Redesigning an antibody against a bacterial zinc finger protein

The target is the bacterial small CPxCG-related zinc finger protein: MSDMFEVDREIKNTYLKMSIGKNTCPKCNSIFEVSVFNDDFPNRENELVSCPYCSSLVGYVRTSGTVRSYKIN

The starting antibody Fv (chains H: and L:, each numbered sequentially; target residues take no prefix): VH: EVQLVESGGGLVQPGRSLRLSCTASGFTLSDYLMDWVRQAPGKGLEWVAEILPKEINYHTEYAESVKGRFTISRDDSKSIVYLQMNSLRTEDTALYYCTRNTSYRGSSDDHYGMDVWGKGTTVTVSS VL: DIQMTQSPSSVSASVGDRVTITCRASQSISRDLNWYQQKPGKAPKLLIYKASNLQSGVPSRFSGSGSGTDFTLTISSLQPEDFASYFCQQDITTPFTFGGGTKVEME

Here is the predicted structure of the unmutated complex.
Amino acid sequence: MSDMFEVDREIKNTYLKMSIGKNTCPKCNSIFEVSVFNDDFPNRENELVSCPYCSSLVGYVRTSGTVRSYKIN
Amino acid sequence: EVQLVESGGGLVQPGRSLRLSCTASGFTLSDYLMDWVRQAPGKGLEWVAEILPKEINYHTEYAESVKGRFTISRDDSKSIVYLQMNSLRTEDTALYYCTRNTSYRGSSDDHYGMDVWGKGTTVTVSS
Amino acid sequence: DIQMTQSPSSVSASVGDRVTITCRASQSISRDLNWYQQKPGKAPKLLIYKASNLQSGVPSRFSGSGSGTDFTLTISSLQPEDFASYFCQQDITTPFTFGGGTKVEME
Repeated sequence: MSDMFEVDREIKNTYLKMSIGKNTCPKCNSIFEVSVFNDDFPNRENELVSCPYCSSLVGYVRTSGTVRSYKIN
Repeated sequence: EVQLVESGGGLVQPGRSLRLSCTASGFTLSDYLMDWVRQAPGKGLEWVAEILPKEINYHTEYAESVKGRFTISRDDSKSIVYLQMNSLRTEDTALYYCTRNTSYRGSSDDHYGMDVWGKGTTVTVSS
Repeated sequence: DIQMTQSPSSVSASVGDRVTITCRASQSISRDLNWYQQKPGKAPKLLIYKASNLQSGVPSRFSGSGSGTDFTLTISSLQPEDFASYFCQQDITTPFTFGGGTKVEME
């Protein structure tokens, strides 16, 4: 519980800040989609984003909700 | 009563097909991400598939073990989620649960993880 | 895929005992870890979401902690209805993998 600031700071320092919508994976250069669900609550955190093509954790989005990433077809 | 009720399980031979149904009641199905999770006899839980709401074009994801054989779908007007299972294998023998995941829209309650589960429907694939 | 390693696989305990179950992810999942309880013949029930948040209706004797790769579920004083199996699950990336489970049984 008290470690939430440290986790958020570690994520911010390690991963690329991403946007809802299309993002480019910094590891494999694929373009993928990020969606956020249930983001209407005050407790926002840095939520990790995985690339759906290479499966690496590569970014984050600040949200109180759930993040999904998926391939663009 | 928020409730999920699965049906359509049974005993089938390998190579055959089954369609599972999951009827939702007590909530608006169209607002939610929906998943299937299975549990082989005496084994742990294995995620099978997820379908996203209409607003994300009903995007689907599958476990590698079922990709190309299983299809998750939904009919929000009937409050039903389906799992079409083709080319069934003995390894697909399990109790199949329908689950409600997080909501697309903010509701009065936080909805994280798989917060509603049905009782499951049994699929047995054997010769 | 992210492997979820749960330990112990079983624990024998008595009513009133403090029970600790651990879950390790093969790579950092931040705090995107859920805990489920499953009683024999029943569907799983969500206990904890996002590592440490208690689901509505779950008794306060359940608590979760951890972040990154190492997570813990604690039952502070075991009750008769807590004899069950417990599963962790990461929900950060597909496939949304579960731990192998921990059976808590009467000593």

Every structure and binding effect here is predicted by computer, and none is measured in a laboratory.

Problem: We change H:leucine 29 and H:serine 103 to phenylalanine. H:Leu29 has no steady target contact, while H:Ser103 grazes Phe37 and Asn38. Would this tighten or loosen the grip?

Solution: Loosen it, the prediction says, so the starting design remains our reference, the best so far. No reliable pose emerges to explain the loss.

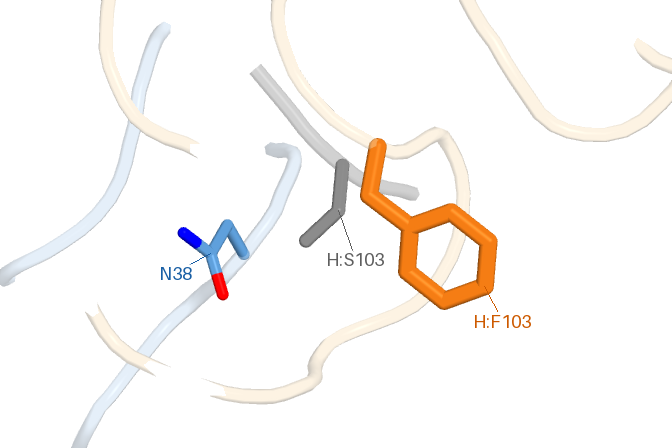
H:serine 103 to phenylalanine near Asn38, with the old side chain gray, the new one orange and the target blue. Throughout, dashed lines are the polar contacts of just the one model drawn; the discussion ignores those that don't recur across predictions.

Problem: H:Arg105 brushes Asn38, L:Ser28 brushes Leu48 and Leu57, and L:Thr93 hydrogen-bonds to Ser50. Gain, loss or no change from taking H:arginine 105 to lysine, L:serine 28 to glycine and L:threonine 93 to valine?

Solution: A predicted gain, and all three changes enter the reference. L:Val93 packs against Ser50 and Pro52, while the lysine and glycine make only glancing contacts. Elsewhere, H:Tyr104 gains a backbone hydrogen bond with Asn38, and L:Ile2 meets Ser55. Swapping threonine's hydroxyl for a methyl may suit the nonpolar proline ring, though this step cannot assign credit.

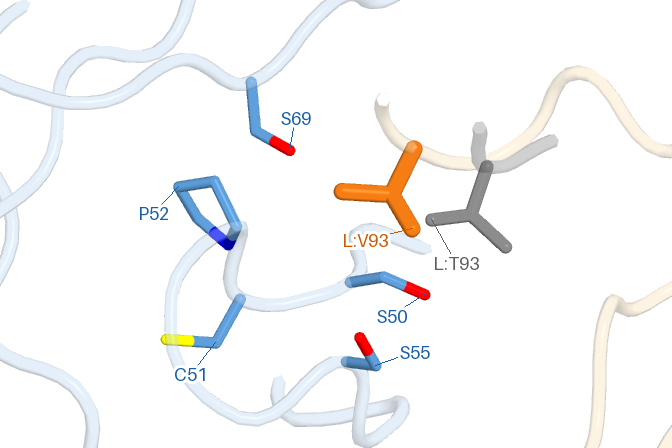
L:threonine 93 to valine, with Ser50, Pro52 and Ser55.

Problem: H:Leu33 rests on Phe37 and Arg68, and the backbone of H:Gly106 hydrogen-bonds to Asn38. Does changing H:leucine 33 to tryptophan and H:glycine 106 to leucine weaken the interaction?

Solution: Yes, the modelled interaction weakens greatly, and we discard both. The binder cannot be placed with confidence. Tryptophan may be too bulky beside Phe37 and Arg68, but either change could be responsible.

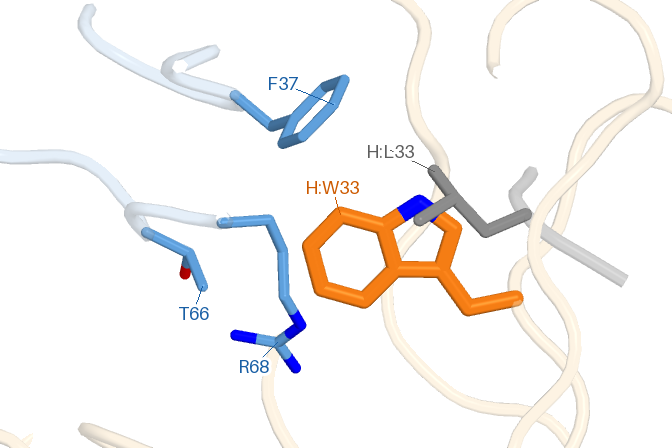
H:leucine 33 to tryptophan, with Phe37, Thr66 and Arg68.

Problem: H:Asn101 lightly touches Arg68, as L:Thr94 does Pro52. If we change H:asparagine 101 to aspartate and L:threonine 94 to isoleucine, do we lose affinity?

Solution: Yes, predicted affinity falls, and the reference stands. H:Asp101 forms a salt bridge with Arg68, and L:Ile94 grazes Ser55. Packing appears elsewhere, but H:Leu52 leaves Tyr70, L:Ile2 leaves Ser55, and H:Tyr104 loses its bond to Asn38. These losses may outweigh the new charge pair.

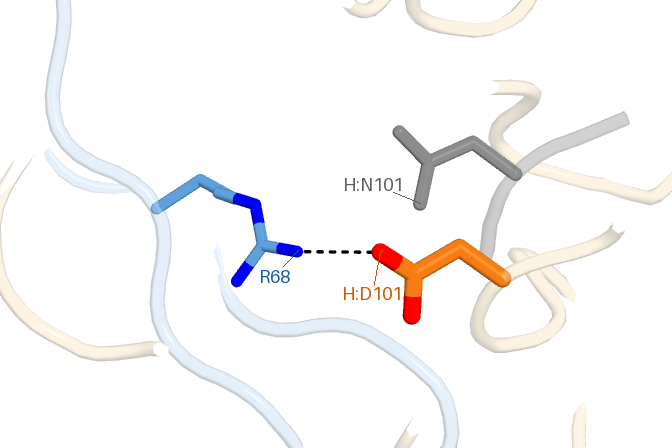
H:asparagine 101 to aspartate, with Arg68.

Problem: H:Asp110 has no lasting contact with the target. Would changing H:aspartate 110 to proline tighten or loosen the grip?

Solution: Tighten it, by prediction, and proline joins the reference. H:Pro110 lies against Asn38 and Phe41. As the only change, it earns the credit. Its ring probably suits aromatic Phe41 better than a carboxylate does, and it may also stiffen the antibody loop.

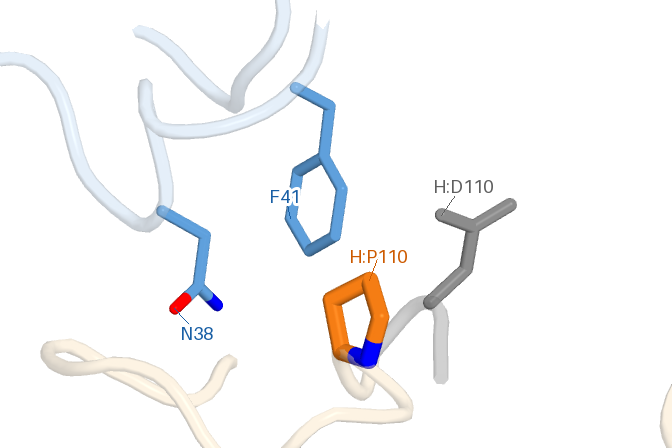
H:aspartate 110 to proline near Asn38 and Phe41, with the old binder overlaid on the new pose.

Problem: H:Leu52 packs against Tyr70, and L:Asp32 sits near Glu47, another negative charge. Gain, loss or no change from taking H:leucine 52 to glycine and L:aspartate 32 to lysine?

Solution: A computed gain, and both are carried forward. H:Gly52 has no steady contact, and L:Lys32 only just reaches Glu47. Relief of charge repulsion is a plausible reason, although neither change is tested alone.

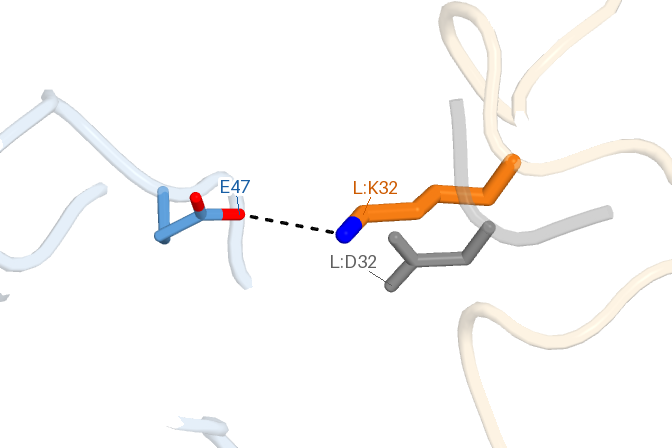
L:aspartate 32 to lysine, with Glu47.

Problem: H:Leu33 leans on Phe37, L:Ser30 on Leu48 and L:Ile92 on Leu57. Does changing H:leucine 33 to aspartate, L:serine 30 to threonine and L:isoleucine 92 to threonine weaken the interaction?

Solution: Yes, the predicted interaction is far weaker, and none is kept. Without a trustworthy pose, we can only infer that polar replacements for leucine and isoleucine make poor partners for hydrophobic Phe37 and Leu57.

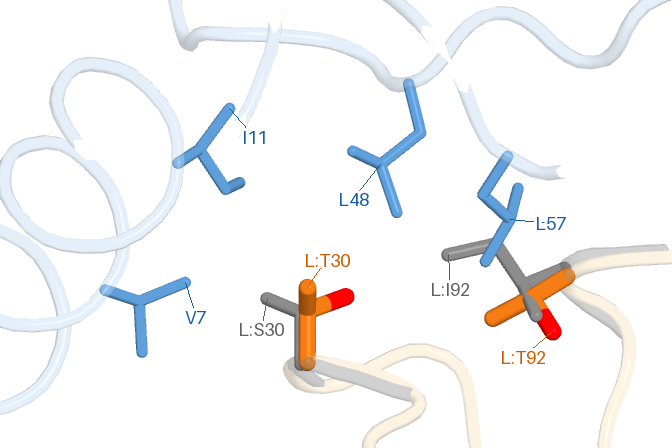
L:serine 30 and L:isoleucine 92 to threonine near Leu48 and Leu57, with the old binder overlaid on the new pose.

Problem: H:Ser103 hydrogen-bonds to Asn38, H:Lys105 grazes that residue, and H:Gly106 grazes Phe41. If we change H:serine 103 and H:lysine 105 to asparagine, and H:glycine 106 to lysine, do we lose affinity?

Solution: No, predicted affinity is roughly kept, and the reference stays. H:Asn103 makes a backbone hydrogen bond to Thr66 and rests on Arg68. H:Asn105 makes one to Asn38, which H:Lys106 brushes. L:Lys50 pairs with Glu47, but H:Leu33 loses Phe37 and H:Ile56 loses Tyr70, so gains and losses may cancel.

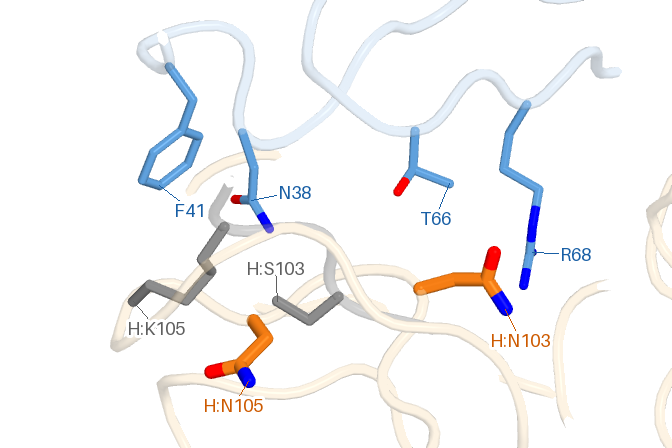
H:serine 103 and H:lysine 105 to asparagine, with Asn38, Thr66 and Arg68.

Problem: H:Tyr104 skims Asn38, and H:Gly106 skims Phe41. Would changing H:tyrosine 104 to glutamine and H:glycine 106 to isoleucine tighten or loosen the grip?

Solution: Likely neither, according to the prediction, so we keep the reference. H:Gln104 lightly touches Asn38, Phe41 and Thr66. H:Ile106 packs against Phe41, a sensible nonpolar pairing that brings no evident net benefit.

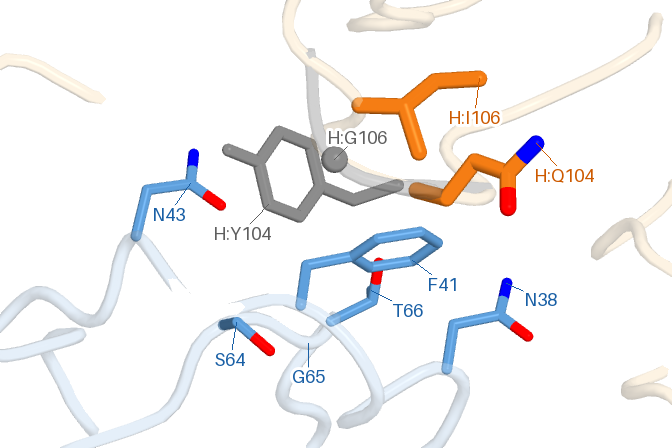
H:tyrosine 104 to glutamine and H:glycine 106 to isoleucine, with Asn38, Phe41 and Thr66.

Problem: H:His111 has no consistent target contact. Gain, loss or no change from taking H:histidine 111 to aspartate?

Solution: Essentially no change is predicted, and histidine stays. H:Asp111 only grazes Thr66, suggesting that this side chain contributes little.

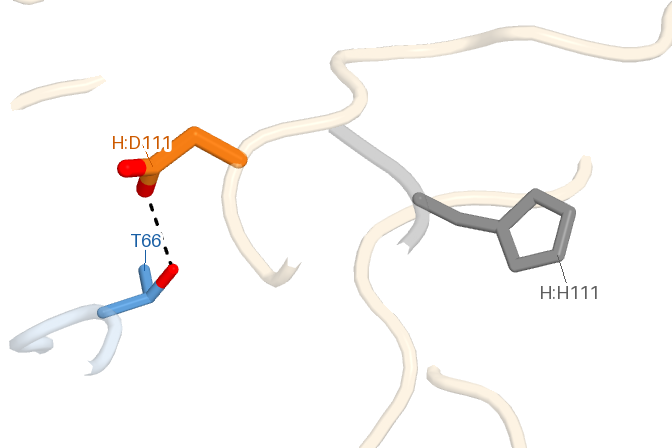
H:histidine 111 to aspartate near Thr66, with the old binder overlaid on the new pose.

Problem: H:Ser103 hydrogen-bonds to Asn38, and H:Gly106 just reaches Phe41. Does changing H:serine 103 to arginine and H:glycine 106 to valine weaken the interaction?

Solution: Yes, the computed interaction weakens, and we drop both. H:Val106 sits against Asn38, Asp40 and Phe41, but H:Arg103 merely brushes Phe37 and Asn38. Replacing a compact hydrogen-bonding residue with a long, charged one may cost more than valine's packing returns.

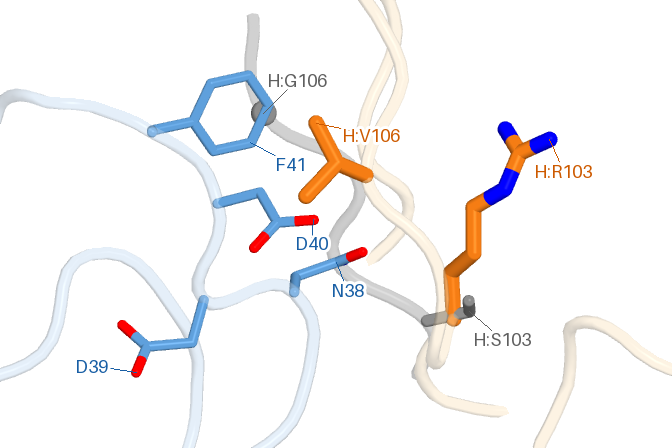
H:glycine 106 to valine and H:serine 103 to arginine near Asn38, Asp40 and Phe41, with the old binder overlaid on the new pose.

Problem: H:Gly106 makes only slight contact with Phe41. If we change H:glycine 106 to asparagine, do we lose affinity?

Solution: No, expected affinity is about the same, and the reference holds. H:Asn106 and H:Tyr104 both settle on Phe41, while H:Ser103 trades its Asn38 bond for a backbone bond to Thr66. The loop apparently accommodates a side chain here without profiting from it.

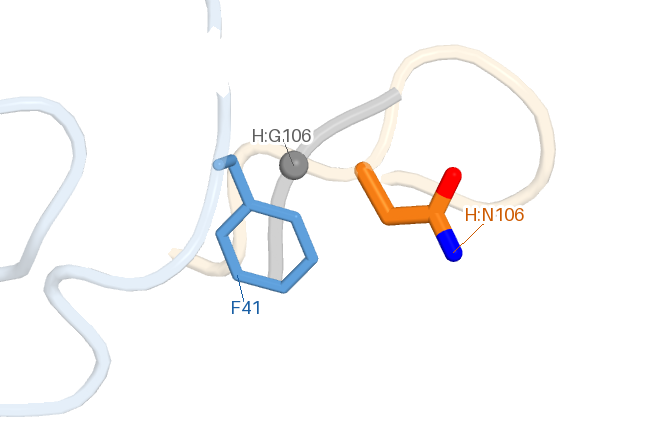
H:glycine 106 to asparagine, with Phe41.

Problem: H:Leu33 rests on Phe37, H:Ser103 bonds to Asn38, and L:Lys50 has no steady partner. Would changing H:leucine 33 to isoleucine, H:serine 103 to tyrosine and L:lysine 50 to methionine tighten or loosen the grip?

Solution: Loosen it, as modelled, so none is adopted. H:Ile33 packs against Phe37 and Arg68, H:Tyr103 makes a backbone hydrogen bond to Thr66, and L:Met50 remains unengaged. Bulk at H:103 is a suspect, since phenylalanine and arginine there also accompany losses, though always alongside other changes.

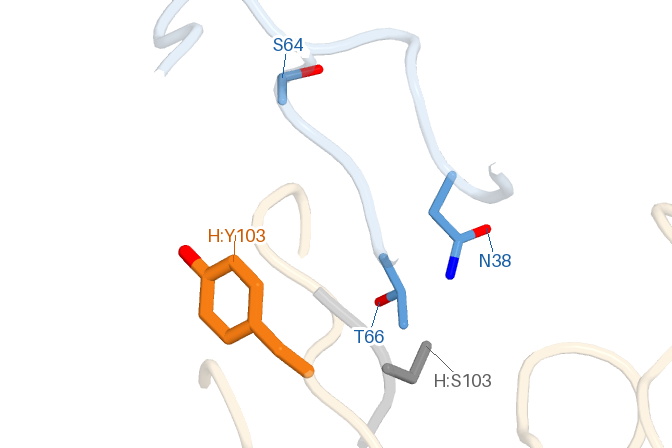
H:serine 103 to tyrosine, with Asn38, Ser64 and Thr66.

Problem: H:Tyr104 grazes Asn38, and L:Val93 nestles against Ser50 and Pro52. Gain, loss or no change from taking H:tyrosine 104 to leucine and L:valine 93 to isoleucine?

Solution: A predicted loss, leaving the reference intact. H:Leu104 meets Phe37 and hydrogen bonds appear elsewhere, but L:Ile93 holds only Pro52, and L:Ile2 loses Ser55. The spot beside Ser50 may fit valine too closely to welcome another carbon, though the heavy-chain change could also matter.

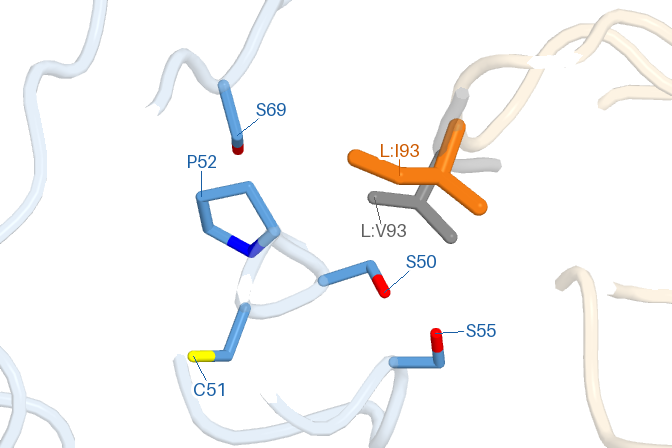
L:valine 93 to isoleucine, with Ser50, Pro52 and Ser55.

Problem: H:Lys105 brushes Asn38, and H:Gly106 brushes Phe41. Does changing H:lysine 105 to glutamine and H:glycine 106 to arginine weaken the interaction?

Solution: No, the predicted interaction is essentially unaffected, and we retain the reference. H:Gln105 finds no stable contact, and H:Arg106 scarcely reaches Phe41. Moving the positive charge probably matters little because it forms no salt bridge in either place.

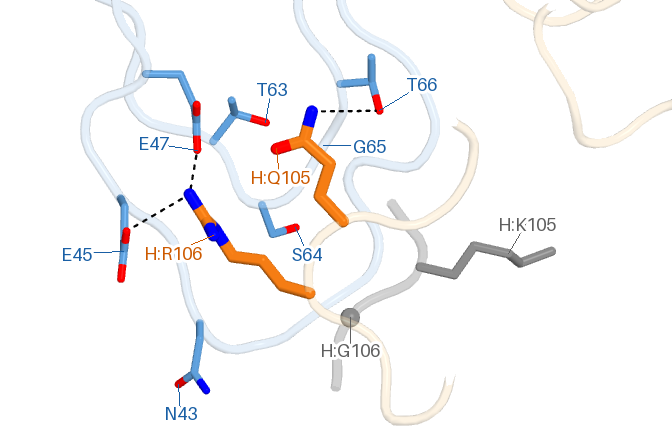
H:glycine 106 to arginine and H:lysine 105 to glutamine, with Asn43, Glu45, Glu47 and Thr66.

Problem: L:Gly28 skims Leu57, and L:Val93 sits against Ser50 and Pro52. If we change L:glycine 28 to tryptophan and L:valine 93 to leucine, do we lose affinity?

Solution: Yes, predicted affinity falls sharply, and both are discarded. The binder shifts, with L:Trp28 against Val7, Ile11 and Leu48, and L:Leu93 against Leu57. H:Glu61 leaves Tyr70, while L:Ile2 and L:Gln27 leave Ser55. The larger side chains may win their contacts at the expense of the overall fit.

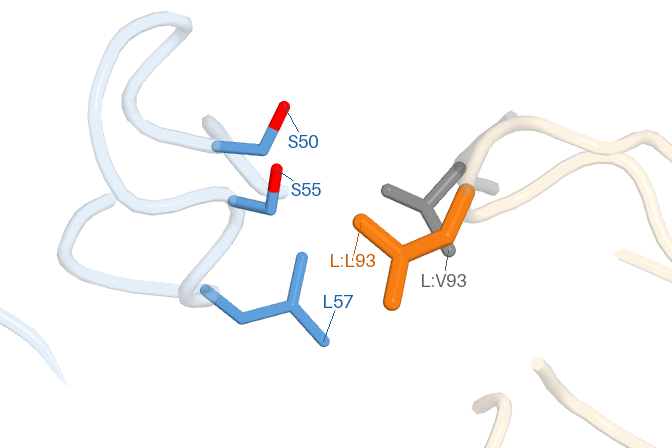
L:valine 93 to leucine near Ser50, Ser55 and Leu57, with the old binder overlaid on the new pose.

The best design carries H:Gly52, H:Lys105, H:Pro110, L:Gly28, L:Lys32 and L:Val93: VH: EVQLVESGGGLVQPGRSLRLSCTASGFTLSDYLMDWVRQAPGKGLEWVAEIGPKEINYHTEYAESVKGRFTISRDDSKSIVYLQMNSLRTEDTALYYCTRNTSYKGSSDPHYGMDVWGKGTTVTVSS VL: DIQMTQSPSSVSASVGDRVTITCRASQGISRKLNWYQQKPGKAPKLLIYKASNLQSGVPSRFSGSGSGTDFTLTISSLQPEDFASYFCQQDIVTPFTFGGGTKVEME

It is predicted to bind far better than the start, with moderate confidence in its interface.

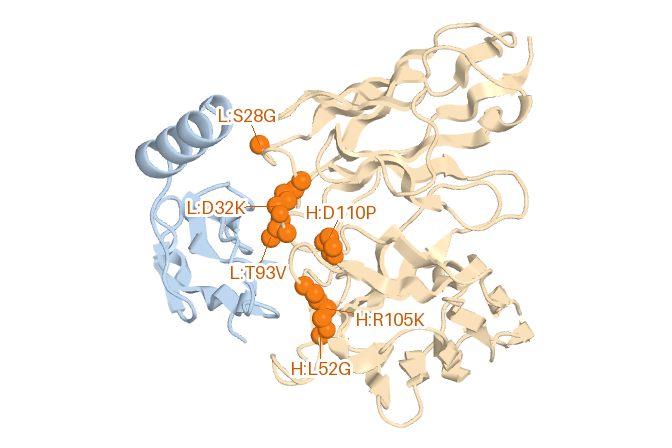
The final complex, with the target pale blue, the binder pale orange and side chains that differ from the start as orange spheres.

What, then, does this target want? The predictions favor nonpolar side chains on its hydrophobic residues: H:Leu33 and H:Ile56 on Phe37, L:Ile92 on Leu57, and compact L:Val93 on Pro52 and nearby Ser50. H:Ile56, H:His59 and H:Glu61 cover Tyr70, L:Ser30 meets Leu48, and L:Ile2 and L:Gln27 meet Ser55. Arg68 takes a salt bridge from H:Glu50 and packing from L:Phe96, while Asn38 bonds to small, polar H:Ser103.

They also favor proline at H:110, the one gain traced to a single change, and possibly keeping negative charge away from Glu47. They lean against bulk or charge at H:33, large residues at H:103 and anything bigger than valine at L:93, although each warning rests on combined changes. Extra packing from H:106 brings no predicted advantage, so a new contact is best judged together with whatever it displaces.